The target is the ATP-dependent Clp protease adaptor protein ClpS from an unclassified Synechocystis.

Target sequence: MATEVLNKPSNSTIRKHAPRYRVLLHNDDFNSMEHVVQTLIQTVAGMTQPQAVDIMMEAHVNGMSLVITCELEHAEFYCETLRSHGLSSTIEPDE

Starting minibinder sequence: MSEALKKKLAGMSKSFLQLMIKVLAEKIKKYDPGFNFDFGDIDNASHEELAILAEKLMEIYKKIMRALRRRRRRRRRRRRKKKKQ

Co-folded model of the target and the binder:
């Protein structure tokens, strides 16, 4: 099941310095804080434990947090993977 | 009822509580470089001591993060619009 990837192959977006997308984590009361942290670490390459805790805490306090900014294909992968572990995640263009 | 949050934190693994304490303290210092919170020897602290400490740091962190976000948003919109009162 794929997300909306229409922008990925299109020339309508900026090419080479490919547009960046923000992967967001939204607060939920359903998952334990430890699960959120562990999922972030195993999902995002290079994510450290301190980074994951900070992201989880920001979502807890402010309702959402930025996980990473990257190209659309990676953002869609991260978002889908986070959702597959039960977390609430979305992507949006980086502006 | 006031102890309910401590119980939730006490249900977390000791290693996770230690991680939270370290990360929260570093984040708070980033926004308040004079912050100096003596949390003692967390490697040897009891689970209950870690939970109490984590709770205190979470409250400080929440206040700082909400105040910073609120000020940034207000300055961007309100200042532009009604800088004069």
């Amino acid at each position: 099941m794929a997300t909306e990837v229409l922008n990925k192959p299109s020339n309508s977006t900026i090419r080479k310095h490919a547009p960046r997308y923000r992967v967001l984590l939204h607060n939920d009361d359903f998952n334990s804080m430890e699960h959120v942290v562990q999922t972030l670490i195993q999902t995002v390459a290079g994510m450290t434990q301190p980074q994951a805790v900070d992201i989880m805490m920001e979502a807890h306090v402010n309702g959402m947090s930025l996980v990473i900014t990257c190209e659309l294909e990676h953002a869609e992968f991260y978002c889908e993977t986070l959702r597959s572990h039960g977390l609430s995640s979305t992507i949006e263009p980086d502006e | 009822m006031s102890e309910a949050l401590k119980k939730k934190l006490a249900g977390m693994s000791k290693s996770f509580l230690q991680l939270m304490i370290k990360v929260l303290a570093e984040k708070i210092k980033k926004y308040d470089p004079g912050f100096n919170f003596d949390f003692g020897d967390i490697d040897n602290a009891s689970h209950e001591e870690l939970a109490i400490l984590a709770e205190k740091l979470m409250e400080i962190y929440k206040k700082i993060m909400r105040a910073l976000r609120r000020r940034r948003r207000r300055r961007r919109r309100r200042r532009r619009k009604k800088k004069k009162q």

Every structure and binding outcome described here was predicted by computation, and none was measured.

The first candidate carried two mutations, L9->I and R66->K. Binder L9, in helix 1, had no steady contact with the target, while R66, in helix 4, only grazed target V61 and N62. Together the mutations were expected to enhance affinity, and the candidate became the working design. I9 also made no steady contact, but K66 packed against target V61, and binder M20 gained contact with target M56. Better nonpolar packing may explain the gain, though neither mutation could be credited alone.

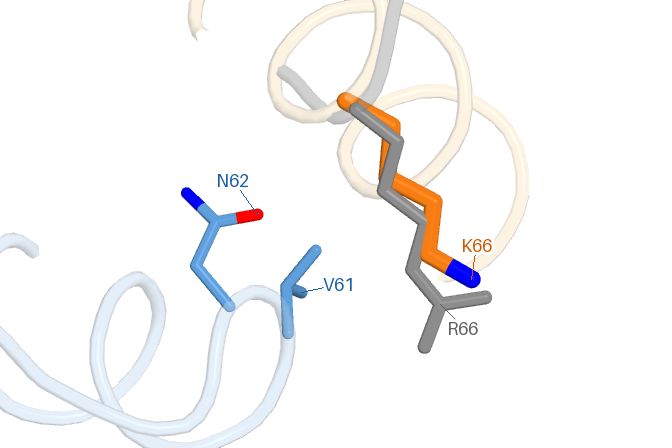
R66->K beside target V61 and N62, with the old side chain in gray, the new one in orange and target residues in blue. Here and below, any dashes link polar atoms that lie close in one sampled model; the text counts only contacts that most of the models share.

Next came L19->F in helix 2, where the leucine lay against target Q49 and V53. This was expected to reduce affinity sharply, and L19 stayed. Phenylalanine touched the same residues, and binder K8 gained packing on target M33. However, binder S13 lost its hydrogen bond to target E34, and binder M20 and M58 came away from target M57 and M33, respectively. The rigid ring probably fitted only by shifting the surrounding interface.

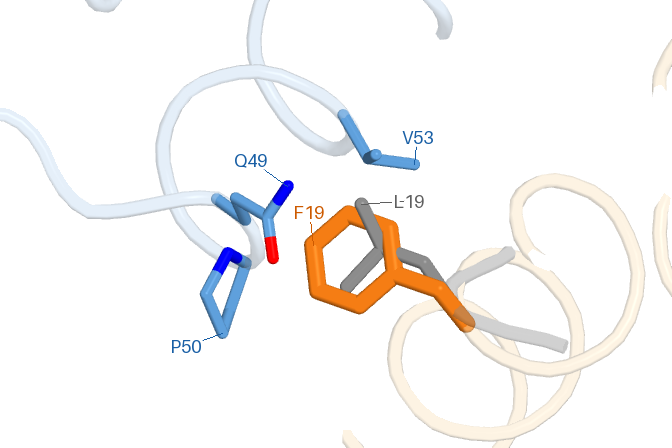
L19->F with target Q49, P50 and V53.

K8->F and L24->V were tried together. Binder K8, in helix 1, brushed the target loop at D28, D29 and N31, and L24, in helix 2, rested on target M57. The pair was expected to hurt, and both were dropped. F8 packed on target D29, M33 and H60, and V24 still reached M57, but binder M20 lost target M56 and binder M58 lost target M33. Removing a positive charge near an acidic loop could have been costly, as could shortening residue 24.

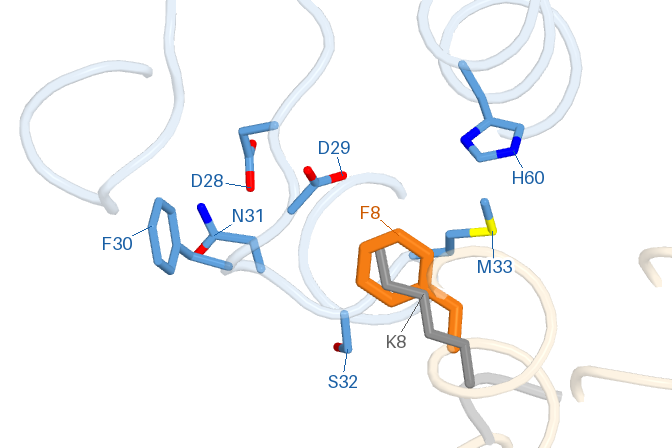
K8->F with the target loop from D28 to S32, along with M33 and H60.

The mutation R72->I replaced a helix 4 arginine that formed a salt bridge with target E58. Predicted affinity was essentially unchanged, and the working design kept R72. Isoleucine made no steady target contact, so the bridge seemed dispensable. Exposed salt bridges often contribute little, because water solvates the separated charges well.

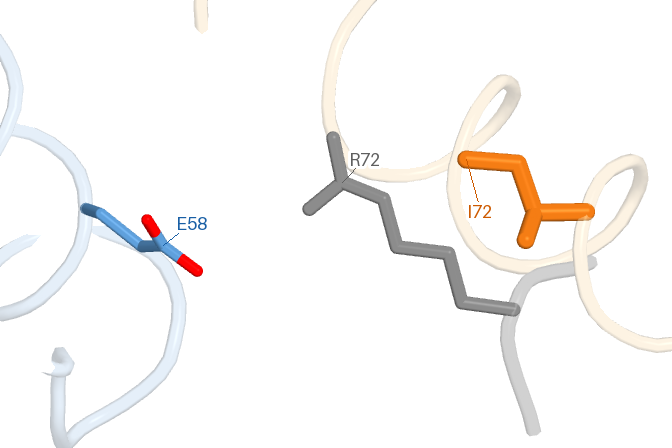
R72->I with target E58.

Another candidate combined V23->A with R72->Q. Binder V23, in helix 2, packed on target P50 and V53, and R72 again supplied the bridge to target E58. Affinity was expected to fall, so neither mutation was kept. A23 touched only V53, and Q72 lost the bridge. Binder M65 gained target V61, but binder M20 and M58 lost packing on the target's methionines. Since the bridge had already proved expendable in the models, the smaller side chain at 23 was the likelier cause, although it was not tested alone.

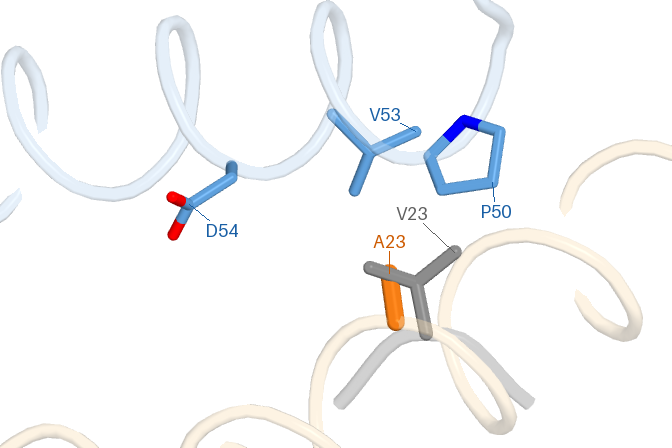
V23->A with target P50, V53 and D54.

K66->G removed the side chain that packed on target V61. This was expected neither to help nor to hurt, and K66 remained. Glycine made only glancing contact with target V61 and N62. The lysine's packing therefore seemed to matter little, which cast doubt on it as the source of the first candidate's gain.

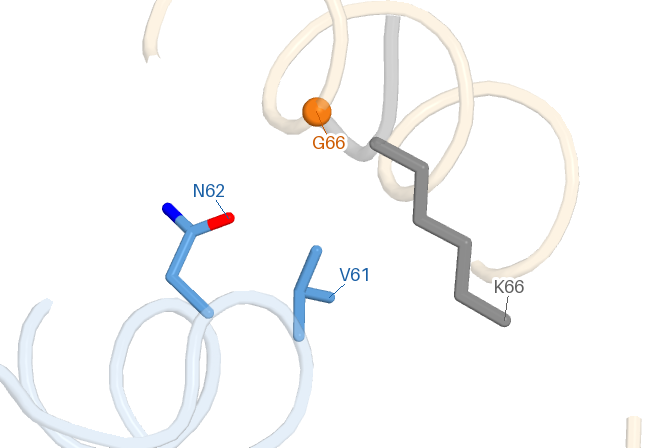
K66->G with target V61 and N62.

One turn earlier in helix 4, binder K62 also lay on target V61, and it was changed by K62->W. A large loss of affinity was predicted, and the mutation was discarded. Tryptophan still packed on V61, now joined by binder M65, but binder M20 lost target M56 and M57, and binder M58 lost target M33. The broad double ring may have tilted the binder away from these methionines.

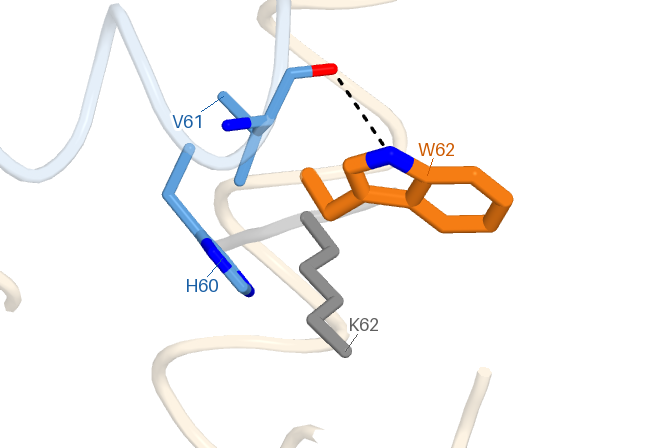
K62->W with target H60 and V61.

K8->H was a single mutation of the lysine that skimmed target D28, D29 and N31. It was expected to reduce affinity, so K8 was retained. Histidine made only faint contact with target N31, S32 and M33. Being shorter and mostly uncharged, it probably complemented the loop's aspartates less well, an explanation that would also fit the earlier phenylalanine.

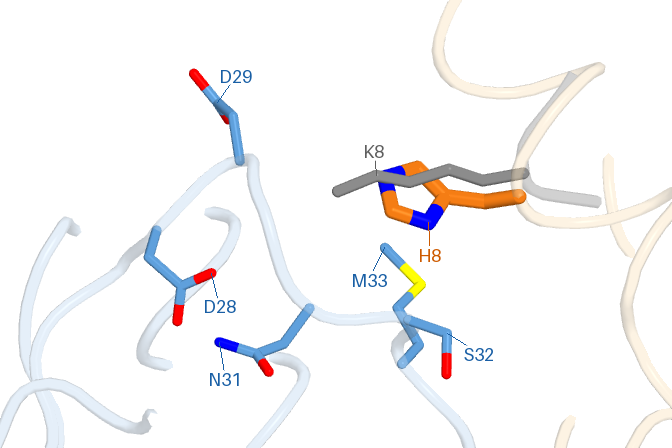
K8->H with target D28, D29, N31, S32 and M33.

In helix 2, F16->L replaced a ring that packed on target M33, E34 and V37. The change was expected to help, and this candidate became the working design. L16 lay against target E34 and Q49. Binder K8 and I9 now packed on target M33, and binder S13 gained a hydrogen bond to target E34 involving the backbone. Some packing by binder M20, V23 and M58 was lost. The smaller side chain may have let helix 1 settle closer to the target.

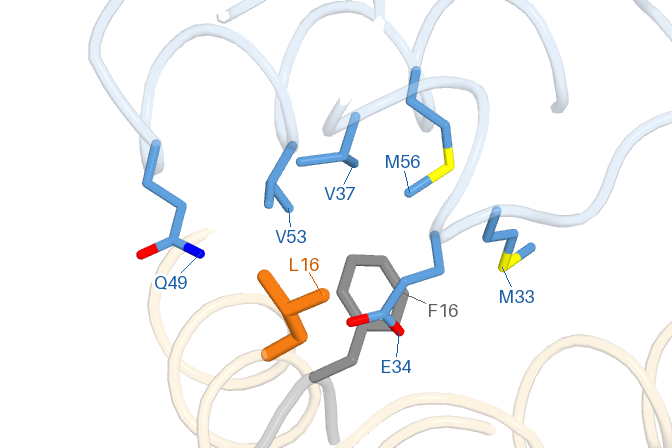
F16->L with target M33, E34, V37, Q49, V53 and M56.

The following candidate carried M20->I, at a helix 2 methionine that now touched target M57. It was expected to hurt and was not adopted. Isoleucine reached both target M56 and M57, and binder V23 regained target V53. Meanwhile, binder L5, I9 and V23 lost target H60, M33 and M57, respectively. Isoleucine branches close to the backbone and is less adaptable than methionine, so its local gain may have come at its neighbors' expense.

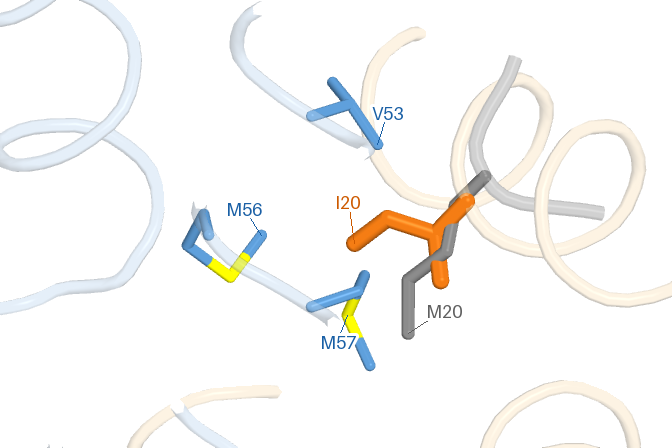
M20->I with target V53, M56 and M57.

V23->M altered a valine that, in this working design, packed on target D54 and M57. The models pointed to enhanced affinity, and the mutation joined the working design. M23 stretched across target P50, V53, D54 and M57. Binder L16 picked up target V37, and binder K8 formed a hydrogen bond to target N27 and a salt bridge with target D29, giving up its bond to the backbone of N31. Packing by binder I9 on target M33 and by binder K27 on target E58 was lost. A long, flexible side chain apparently covered this stretch of target helix better, consistent with the poor showing of the alanine candidate.

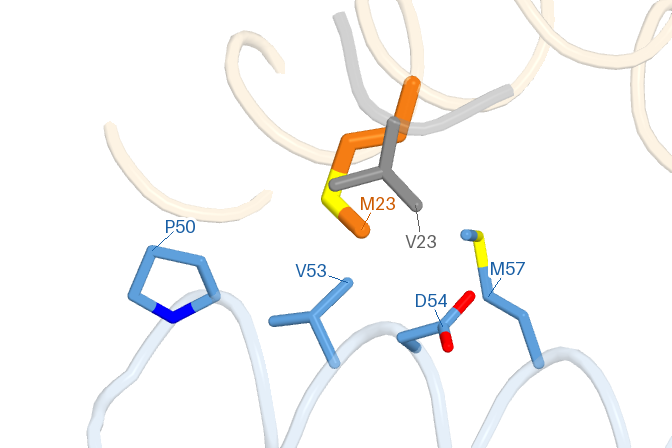
V23->M with target P50, V53, D54 and M57.

M20->I was then tried in the new setting, where the methionine touched both target M33 and M57. This time it was expected to reduce affinity greatly, and M20 stayed. Isoleucine held only M57. Binder K8 lost its bonds to target N27 and D29, and binder L16 lost target V37. Methionine's reach and flexibility seemed to hold the interface in an arrangement that isoleucine could not support in either setting.

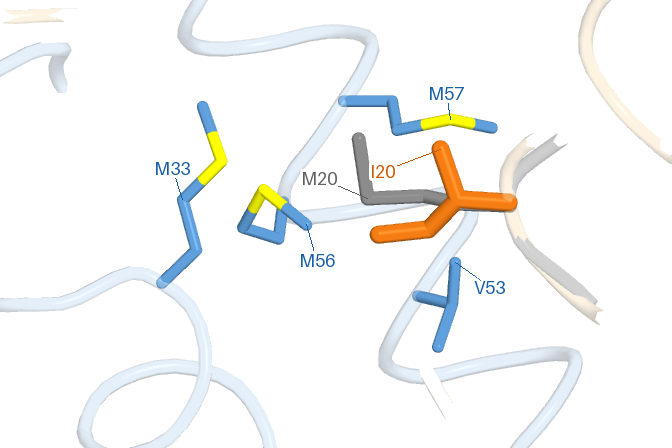
M20->I with target M33, V53, M56 and M57.

K84->N changed a residue at the far end of helix 4 that had no steady target contact. Affinity was expected to stay about the same, and the lysine was left in place. Asparagine made no contact either, as might be anticipated so far from the interface.

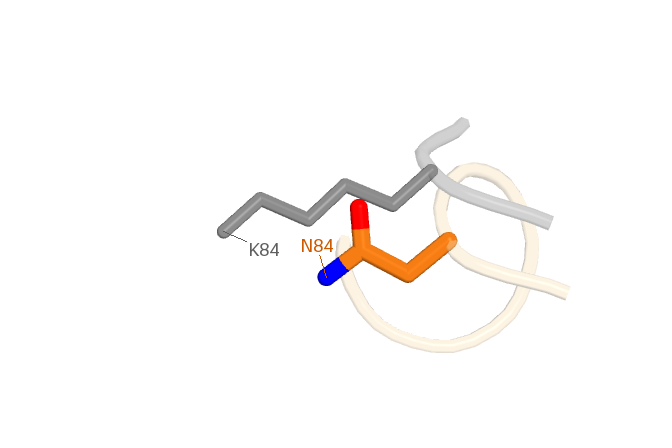
K84->N, with no target residue close enough to be drawn.

Binder K27, in helix 2, formed salt bridges with target D54 and E58 and packed on M57 before the mutation K27->R. No real change in affinity was predicted, and K27 was kept. Arginine reproduced all these contacts, and binder M12 gained packing on target E34. Either residue offers a nonpolar stem and a positive tip, which probably suits a methionine flanked by acids.

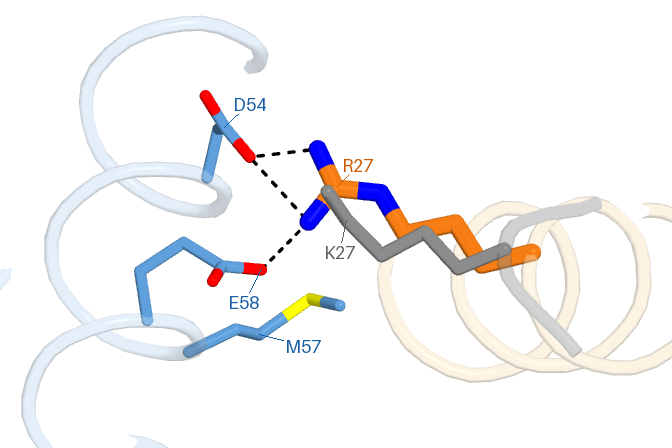
K27->R with target D54, M57 and E58.

L24->I exchanged the leucine on target M57 for its isomer. The expected effect was neutral, so the working design stood. Isoleucine kept the M57 contact, although binder K8 stopped packing on target D29. An aliphatic side chain of the same size seemed sufficient here.

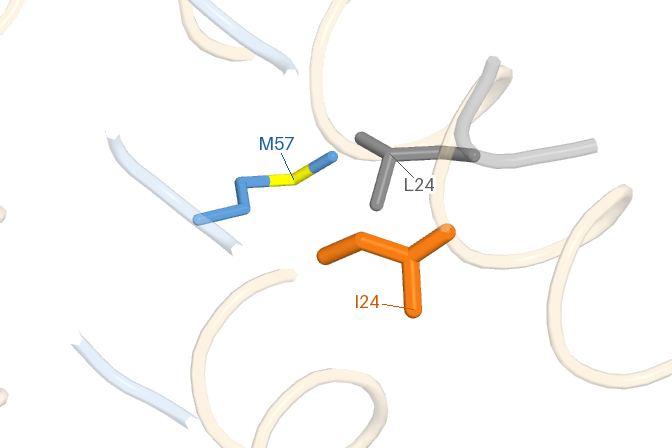
L24->I with target M57.

Near the start of helix 1, E3->P replaced a glutamate with no steady target contact. This too was expected to leave affinity much as it was, and it was not carried forward. Proline likewise made no contact. It is often tolerated in a helix's first turn, where its missing amide hydrogen costs little.

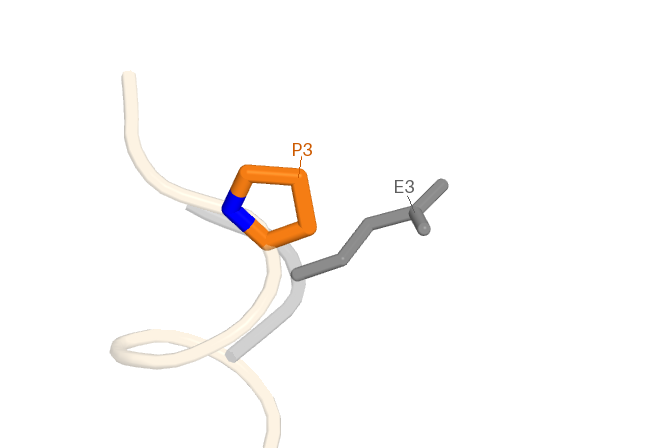
E3->P, with no target residue near enough to show.

The leucine resting on target M57 was mutated again, by L24->Y. The candidate was expected to hurt affinity badly and was set aside. Tyrosine hydrogen-bonded to both the side chain and backbone of target D54 and packed on M57 and E58. Helix 1 rearranged, however: binder L5 met target M57, and binder K8 traded target N27 and D29 for M56 and the backbone of N31. The bulky ring probably displaced the binder, at a cost its new hydrogen bonds could not repay.

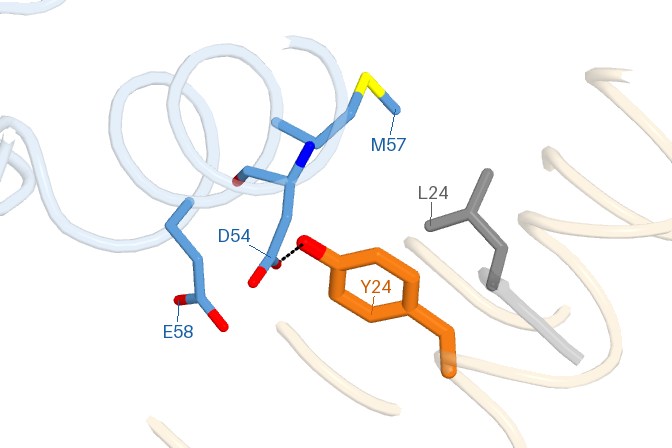
L24->Y with target D54, M57 and E58.

R79->K lay in the basic tail of helix 4, where the arginine had no steady target contact. Predicted affinity hardly moved, and R79 remained. Lysine preserved the charge and also stayed clear of the target.

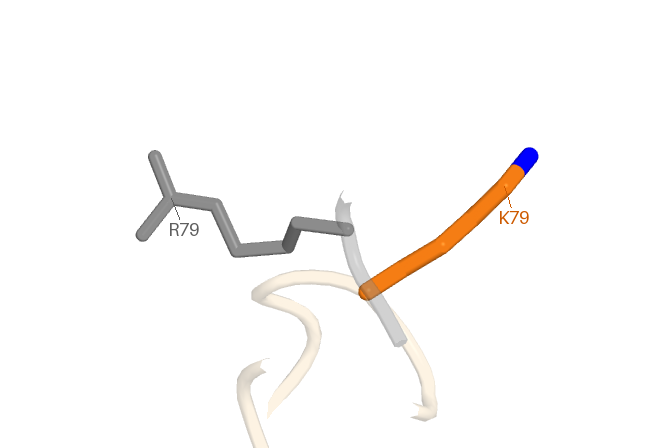
R79->K, with no target residue within drawing range.

K62->Y put a tyrosine in place of the lysine on target V61. It was expected to make little difference, and the working design was unchanged. Tyrosine kept the V61 packing, binder R69 bonded to the backbone of that valine, and binder I9 regained target M33. Binder K8 exchanged target N27 and D29 for the backbone of N31, and binder L16 lost target V37. Similar losses had accompanied much poorer candidates, so contacts alone did not explain this result. A single ring may fit where tryptophan did not, although the two were tried in different working designs.

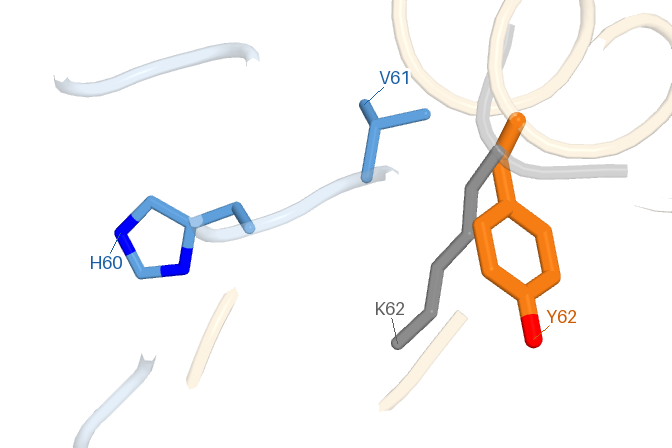
K62->Y with target H60 and V61.

The best design overall carried L9->I, F16->L, V23->M and R66->K. It had a confidently modelled interface and was expected to bind far more strongly than the starting design.

Final sequence: MSEALKKKIAGMSKSLLQLMIKMLAEKIKKYDPGFNFDFGDIDNASHEELAILAEKLMEIYKKIMKALRRRRRRRRRRRRKKKKQ

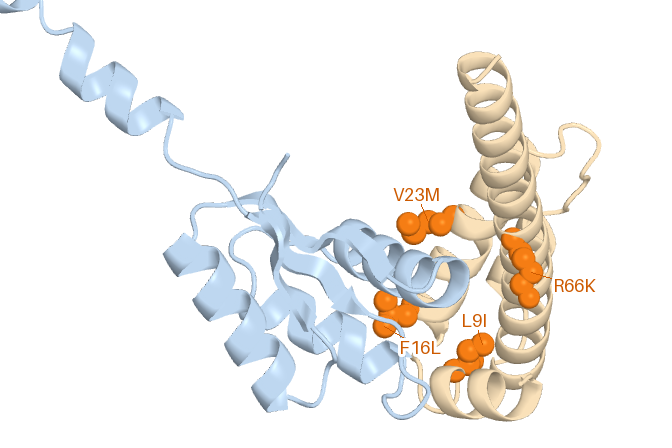
The final complex, with the target in pale blue, the binder in pale orange and side chains that differ from the start as orange spheres.

For this target, the predictions favored a helix of adaptable, nonaromatic side chains laid over target M33, V37, P50, V53 and M57. On the binder, that meant leucine at 16 and 19, methionine at 20 and 23, and leucine or isoleucine at 24. Around this core they favored positive charges facing the target's acids: lysine at binder position 8 for the loop bearing D29, and lysine or arginine at 27 for D54 and E58. Helix 4 completed the modelled interface, with binder M58 on target M57 and H60, and binder Y61, K62 and M65 around target V61. Binder positions 3, 66, 72, 79 and 84 tolerated the single changes tried.

The predictions argued against aromatic rings at binder positions 16, 19 and 24, tryptophan at 62, isoleucine at 20, histidine at 8 and probably a very small residue at 23. They favored side chains that fitted while leaving the rest of the interface well seated, even over those that made more contacts of their own.